# Substitutions in a minibinder against a histidine phosphatase family protein

The starting design was a 71-residue minibinder that set two helices and their connecting loop against a histidine phosphatase family protein from Pseudomonadota.

Target sequence: MAELWFIRHFRTPWNAQGRLQGRRDIALEDPLSPQGMAVLAANRQALAGRDFALVLTSPLERARRTAELHGFAAEPDPDLAEIAFGAWEGRTWAELEAAHPGAWENAPHTLPLGEPFSDFIARITRVRERVLAASGPVLAFGHGAWLGGLQLAVDGGKGMPRQALGNGELVRLDLTAVRQVQEG

Starting binder sequence: MSKKKLKKLLKEQIEFVDYLIKDIKIIIDALKSGKQKHFDPEIALKNIEEELEVIEDYYKLIVETYKEIKK

Co-folded model of the target and the binder:
């Protein structure tokens, strides 16, 4: 009932380099690689004949462009923006891990990022509430860490997965199941 | 590059073009159906134009790869 269809933005040069992007507005690889084009076509096939109550996007260019590549006039929602990595933006995941071993996966709230981790989860929760209130399924274009934060908020785990979804990949989430658990 | 590797490359190039042609047909079908409220015809037409440019680029690559095989 409360379905979220989520597409992670296509690959950027910083994805290729293992670099933390956050709020830095790095553009997609242009043109898409053959692999990226294949993912786009598979997504179009999965979306064929579907109508959505809302089609939303992170305001960051890489997400907005991904929505455009899929043919949608998506509505920007600032709460879909990637976690702000702050001073870490442009540095690598390897450097973050070396400086703060295991913190991403076990204690992300301890990381000195560009926003408090609680604020990140709070804005994810607002989008989840928007999906629960929608009159039908919602399609959203967004980011890897954002999706990991949604899973954390839903499942109540320890921390963030390193990588939840491949660039351009589509996942379908039933947010009603979490509502049922909370009610029971 | 060996002729075996060139033939594999050519096959991959052709398969990619076939895949893009099928994808363009999906976009056209979505435009014709009119069922997707948030699917924008102007954006979709631009997507078709962009994919056609990629097909044109791959046609040139296919011709080049074929010539290398013949040589």
């Amino acid at each position: 009932m409360a379905e979220l269809w989520f597409i992670r933005h296509f690959r950027t040069p910083w994805n290729a380099q293992g670099r933390l992007q956050g709020r830095r507005d790095i553009a997609l690889e242009d043109p898409l690689s053959p692999q990226g084009m294949a993912v786009l076509a598979a997504n179009r096939q999965a979306l064929a004949g579907r109508d959505f109550a809302l089609v939303l996007t992170s305001p960051l260019e890489r997400a907005r462009r991904t929505a455009e590549l899929h043919g949608f006039a998506a509505e920007p929602d600032p709460d879909l923006a990637e976690i702000a990595f702050g001073a870490w933006e442009g540095r690598t995941w390897a450097e973050l891990e070396a400086a703060h071993p295991g913190a991403w996966e076990n204690a992300p709230h301890t990381l000195p990022l560009g926003e408090p981790f609680s604020d990140f989860i709070a804005r994810i929760t607002r989008v989840r509430e928007r999906v629960l209130a929608a009159s039908g399924p919602v399609l959203a274009f967004g980011h890897g860490a954002w999706l990991g934060g949604l899973q954390l908020a839903v499942d109540g785990g320890k921390g963030m997965p390193r990588q939840a979804l491949g660039n351009g990949e589509l996942v379908r989430l039933d947010l009603t199941a979490v509502r049922q658990v909370q009610e029971g | 590059m060996s002729k075996k590797k060139l033939k594999k490359l050519l096959k991959e190039q052709i398969e990619f073009v076939d895949y893009l042609i099928k994808d363009i047909k999906i976009i056209i079908d979505a435009l014709k159906s009119g069922k997707q409220k948030h699917f924008d015809p102007e954006i979709a037409l631009k997507n078709i134009e962009e994919e056609l440019e990629v097909i044109e680029d791959y046609y040139k690559l296919i011709v080049e790869t074929y010539k290398e095989i013949k040589k």

The binder's first helix lay along the target helix running from P34 to Q45. Its loop hydrogen-bonded to the target backbone around L47 to F52 and G71 to A73, and its second helix reached target R65, E68 and L69. All structures and effects described here are unverified computational predictions, not measurements.

Each design was made from, and compared with, the best binder so far, called the template. Substitutions always refer to the binder.

## I43S

Applied to the starting binder, I43S was predicted to be highly detrimental to binding. The isoleucine, in the second helix, had rested against target E68, G71 and A73, and the variant could not be placed reliably. Small, polar serine probably left this patch uncovered.

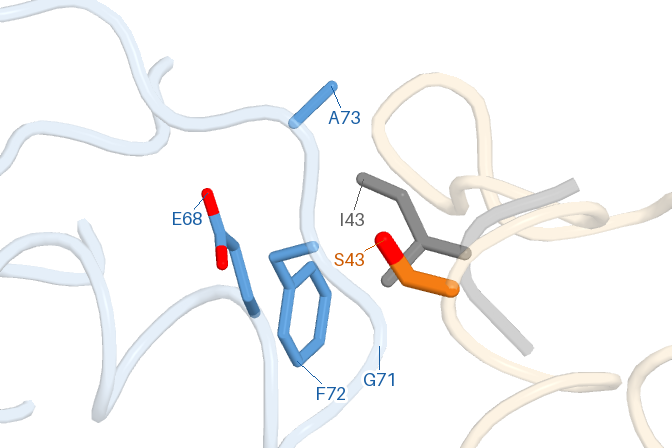
I43S near target E68, G71, F72 and A73, with the old side chain gray, the new one orange and target residues blue. Dashes in these pictures mark polar contacts in a single prediction; the text goes by what most predictions agree on, which may be fewer bonds.

## H38N

Carrying H38N, the binder was expected to attach much less firmly. This loop histidine had hydrogen-bonded to the backbone of target F52, leaned on target V55 and paired backbones with target A73. No dependable binding position emerged with asparagine, which can form hydrogen bonds but may lack the ring's reach and flat surface.

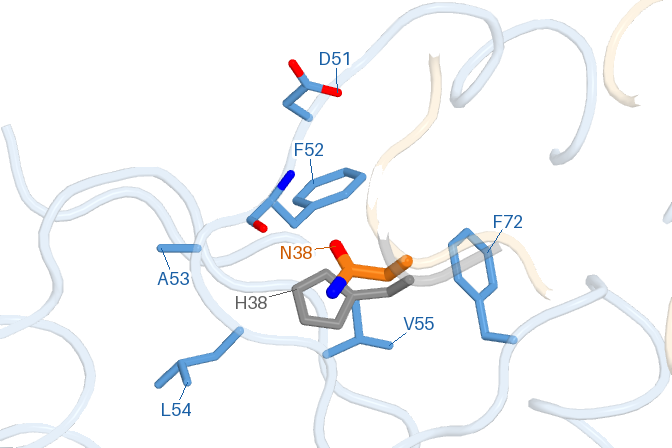
H38N beside target D51 to V55 and F72.

## F39I and N47L

For the F39I and N47L variant, the modelled interface bound far worse, and its arrangement was uncertain. Binder F39 had covered target G71 and F72, while binder N47 had hydrogen-bonded to the backbone of target E68 and L69. Losing either the aromatic ring or the amide could have been responsible.

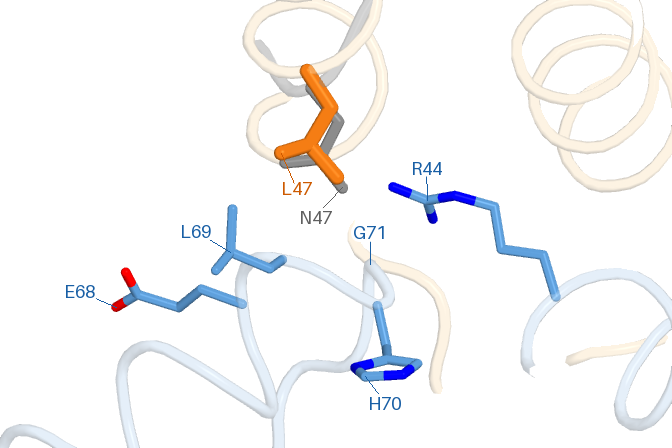
N47L near target R44 and E68 to G71.

## Q36E and E51D

Together, Q36E and E51D were predicted to be very harmful to binding, leaving no trustworthy placement. Binder Q36 had hydrogen-bonded to the backbone of target L47 and R50, and binder E51 had touched target M37 and formed a salt bridge with target R44. Glutamate cannot donate hydrogen bonds as glutamine does, and aspartate shortens the acid's reach, but the effects were not separated.

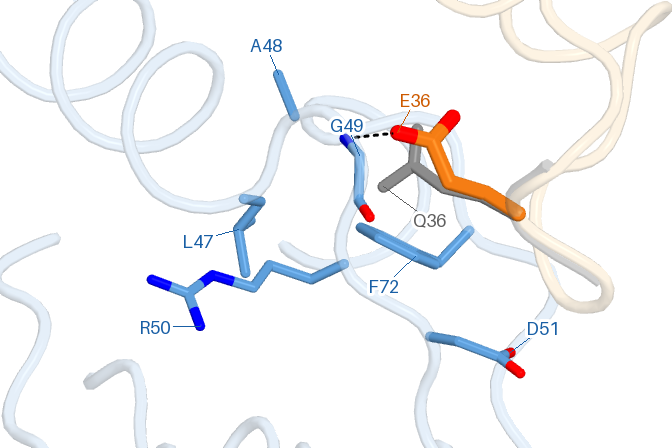
Q36E beside target L47 to D51 and F72.

## F16L

With F16L, the binder was expected to hold the target less firmly. Leucine still met target P34 and M37, but binder Y19, a turn along the first helix, lost its hydrogen bond to target A38 and its contact with target A41. The larger ring may have seated this end of the helix better.

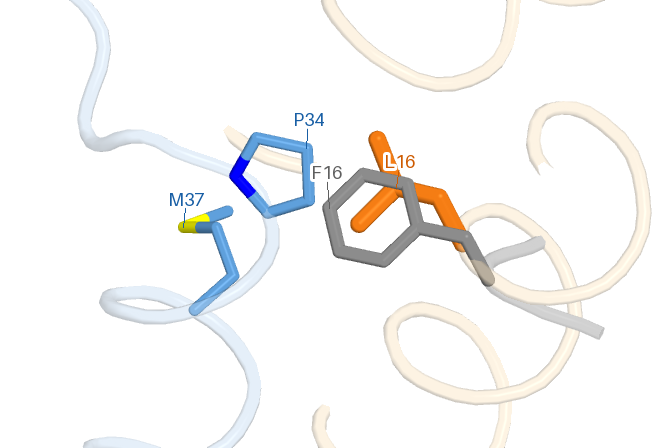
F16L against target P34 and M37.

## E51L

The E51L interface bound better in the prediction, and this design became the template. The salt bridge to target R44 disappeared, and leucine only grazed that arginine and target M37. However, binder V54 now reached M37, and binder N47 switched a hydrogen bond from the backbone of target L69 to G71. Since binder D23 already paired with R44, a nonpolar neighbour for the methionine may have been worth more than another acid.

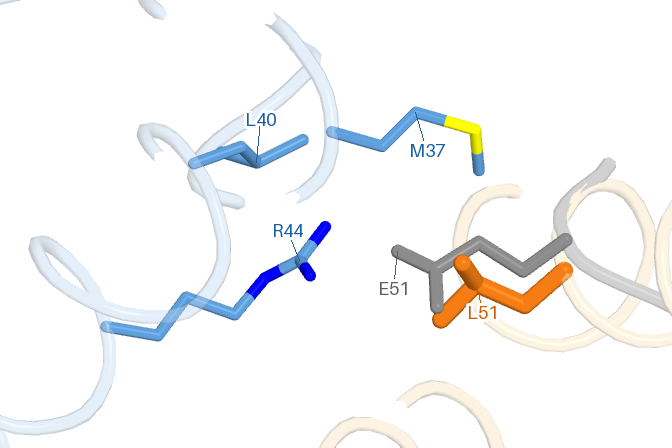
E51L near target M37, L40 and R44.

## D40K

D40K was predicted to be detrimental to binding. Lysine kept the backbone pairing with target G71 and the contact with target A73. Elsewhere in the loop, binder H38 gained contact with target F72 but lost a hydrogen bond to target A53, and binder K37 lost one to target D51. The charge reversal may have unsettled the loop.

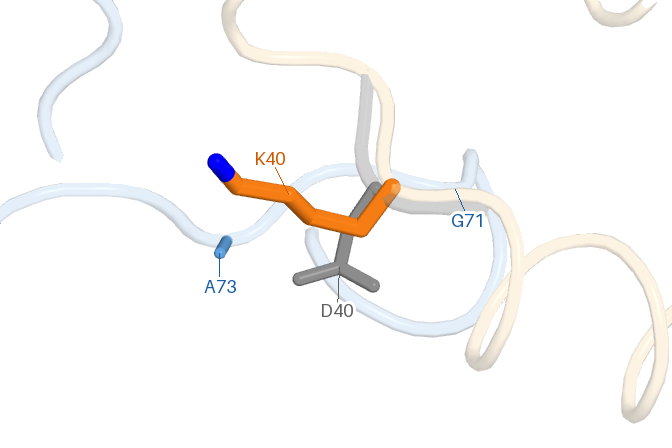
D40K beside target G71 and A73.

## I27G

Carrying I27G, the binder was expected to attach far more weakly, and its position became uncertain. The isoleucine had lain against target R44. Glycine offers no side chain to cover the arginine's hydrocarbon stem and also tends to destabilize helices, so both packing and folding may have suffered.

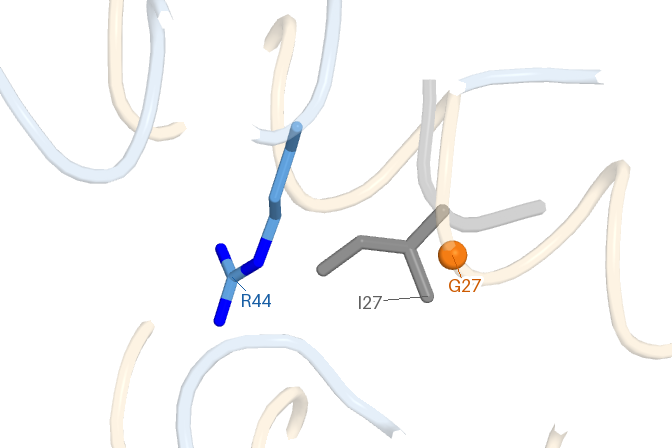
I27G beside target R44.

## E50K

For the E50K variant, the computed interface bound worse. The salt bridge from the second helix to target R65 was lost, and lysine merely brushed target D30. Binder N47 also moved its hydrogen bond from target G71 back to L69. Repulsion between lysine and R65 was a plausible cause.

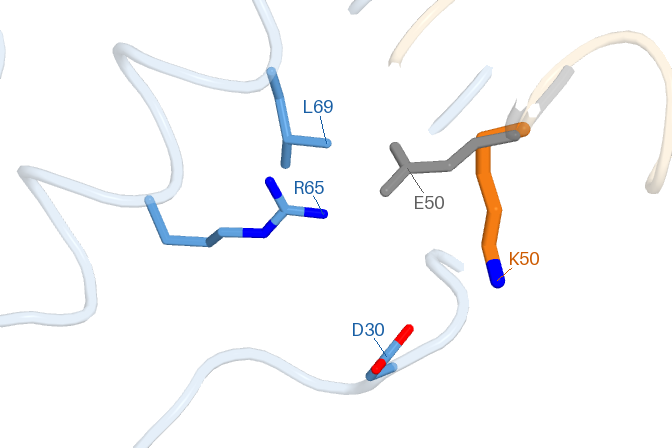
E50K near target D30, R65 and L69.

## D23F and F39Y

Applied together, D23F and F39Y were predicted to damage binding severely, with no reliable complex emerging. Binder D23 had touched target A41 and formed a salt bridge with target R44, which a bulky, uncharged ring cannot do. Tyrosine added a hydroxyl to the ring that had covered target G71 and F72. Either change might have been costly.

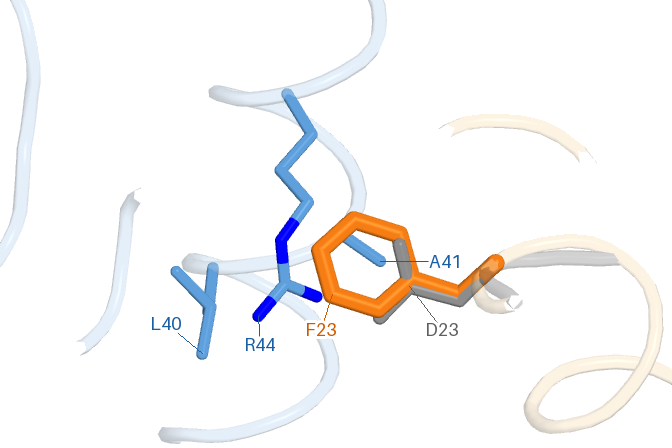
D23F near target L40, A41 and R44, with the variant laid onto the template's pose.

## F16E and Y19A

With F16E and Y19A, the binder was expected to attach much less firmly. The rings had covered target P34, M37, A38 and A41, and neither replacement kept a lasting contact. Binder V54 also left M37, and binder N47 traded target G71 for L69. A charge and a methyl group together probably covered this nonpolar face poorly.

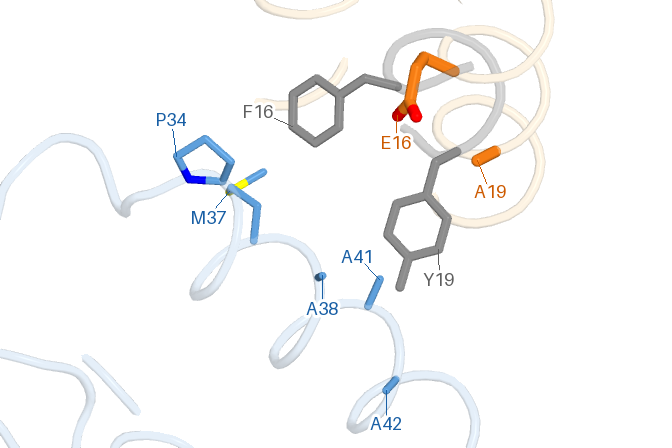
F16E and Y19A facing target P34, M37, A38, A41 and A42.

## I26T and I43L

The interface with I26T and I43L was predicted to bind better, and both joined E51L in the template. Threonine stayed against target R44 and turned a packing contact with target Q45 into a hydrogen bond. Leucine kept nonpolar bulk against target E68 and G71, although both it and binder D40 lost touch with target A73. Binder N47 again bonded to target L69 instead of G71. The gain could not be assigned to either substitution alone.

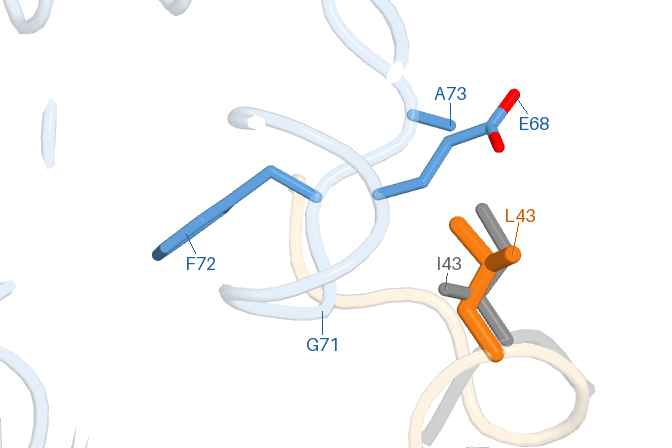
I43L beside target E68, G71, F72 and A73.

## E50Q

E50Q was predicted to be roughly neutral for binding and was not kept. Glutamine gave up the salt bridge with target R65 and only skimmed R65 and L69. The bridge therefore seemed to add little, suggesting that lysine's positive charge had been the earlier problem.

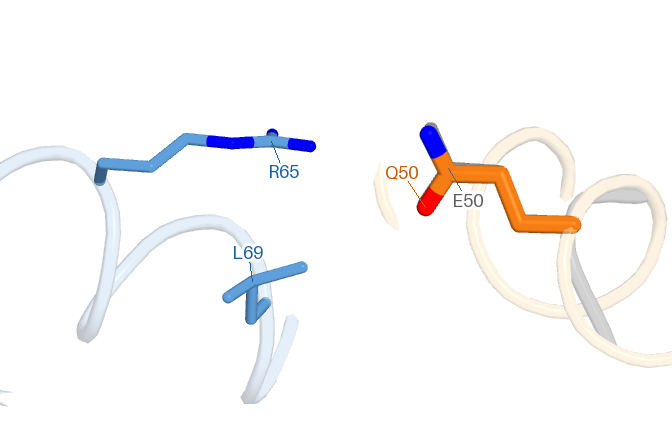
E50Q near target R65 and L69.

## L43R

Carrying L43R, the binder was expected to attach less firmly. Arginine touched target E68 and G71 just as leucine had, and formed no salt bridge with E68. The contacts did not explain the loss, though burying a charge in a nonpolar residue's place can be costly.

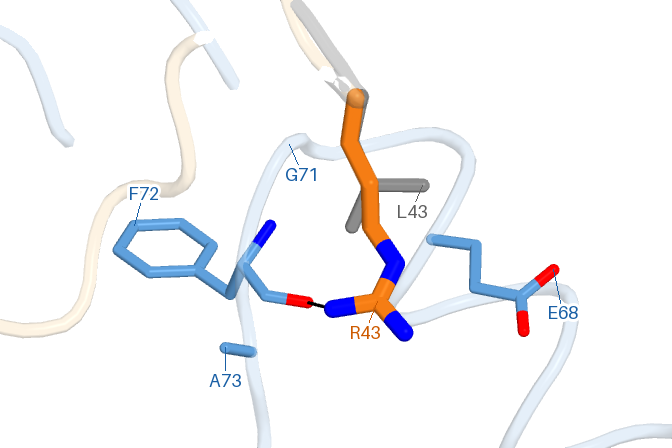
L43R beside target E68, G71, F72 and A73.

## Y19L

For the Y19L variant, the modelled interface bound better, and the substitution entered the template. Tyrosine had hydrogen-bonded to the backbone of target A38 and A42. Leucine gave up those bonds but still lay against target A38 and A41. A compact nonpolar side chain may have fitted these alanines well enough to make the hydroxyl unnecessary.

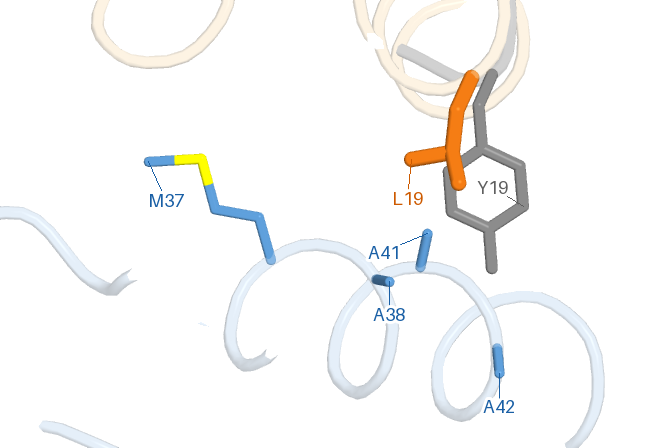
Y19L against target M37, A38, A41 and A42.

## K35Q

K35Q was predicted to make little difference to binding, and the template was unchanged. This loop lysine had only glancing contact with target G49 and D51, and glutamine just brushed D51. At the rim of the interface, the charge apparently mattered little.

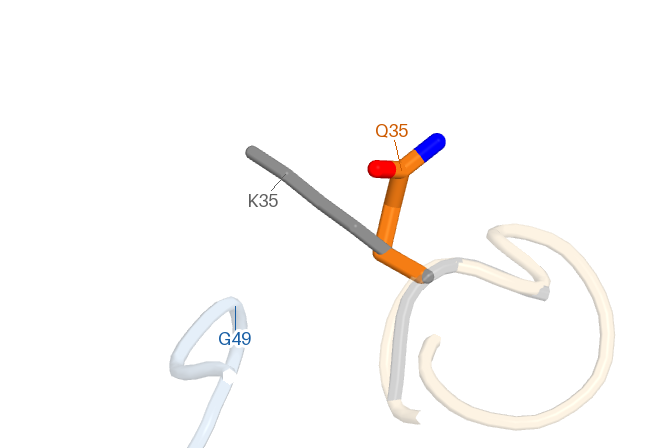
K35Q near target G49.

## F16L and I27F

With F16L and I27F, the binder was expected to attach far less firmly. Binder L16 still met target P34 and M37. Binder F27 touched target H70 and G71 as well as R44, and binder H38 gained contact with target L54, so added contacts did not ensure a better design. F16L had been unfavourable in an earlier template, and the new ring may also have crowded the site, but it was never tried alone.

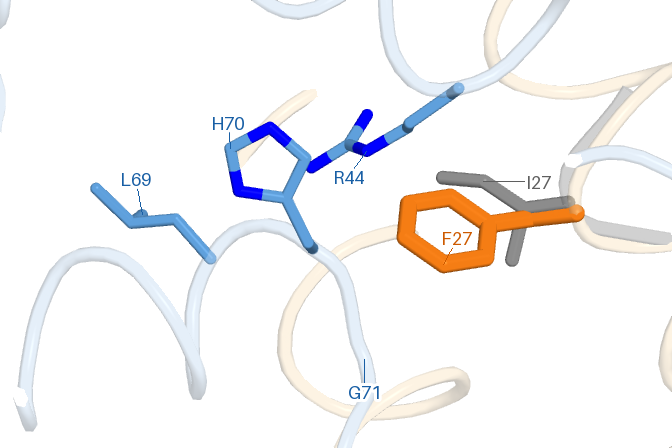
I27F near target R44, L69, H70 and G71.

## E50L

The E50L interface bound about the same in the prediction, so the template stood. Leucine replaced the salt bridge to target R65 with faint contacts to target M37, R65 and L69. Like glutamine, it suggested that this position could do without a negative charge.

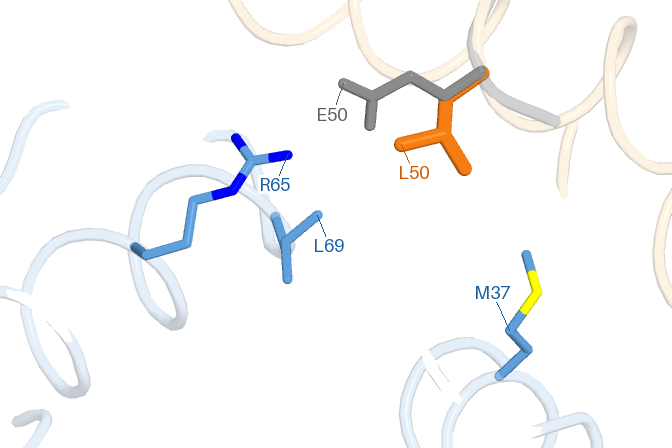
E50L near target M37, R65 and L69.

## The resulting binder

The best design carried Y19L, I26T, I43L and E51L. It was predicted to bind far better than the starting design, with a confidently modelled interface, although the hydrogen bond from binder T26 to target Q45 no longer appeared.

Final binder sequence: MSKKKLKKLLKEQIEFVDLLIKDIKTIIDALKSGKQKHFDPELALKNIEELLEVIEDYYKLIVETYKEIKK

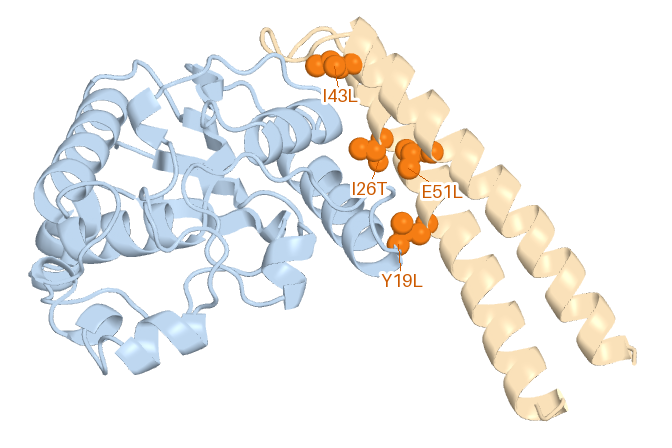
The final complex, with the target pale blue, the binder pale orange and side chains that differ from the start as orange spheres.

## What the predictions favored against this target

The predictions favored nonpolar cover for target P34, M37, A38 and A41, supplied by binder F16, L19, L20 and V54, with leucine preferred to glutamate at nearby binder position 51. Target R44 was met by an acid, binder D23, and by binder T26 and I27. Binder position 43 suited leucine or isoleucine against target E68 and G71.

The target's exposed backbone was held by the binder loop, Q36 to D40, and by binder N47. H38 and D40 each outperformed the replacement tried. The amides of Q36 and N47, the ring of F39 and the acid of D23 remained in the best design, but were only ever changed in pairs, so their individual importance was less certain.

Binder position 35 tolerated glutamine, and position 50 tolerated glutamine or leucine. The predictions argued against shrinking binder F16, I27 or H38, against serine at position 43, and against a positive charge at positions 40, 43 or 50.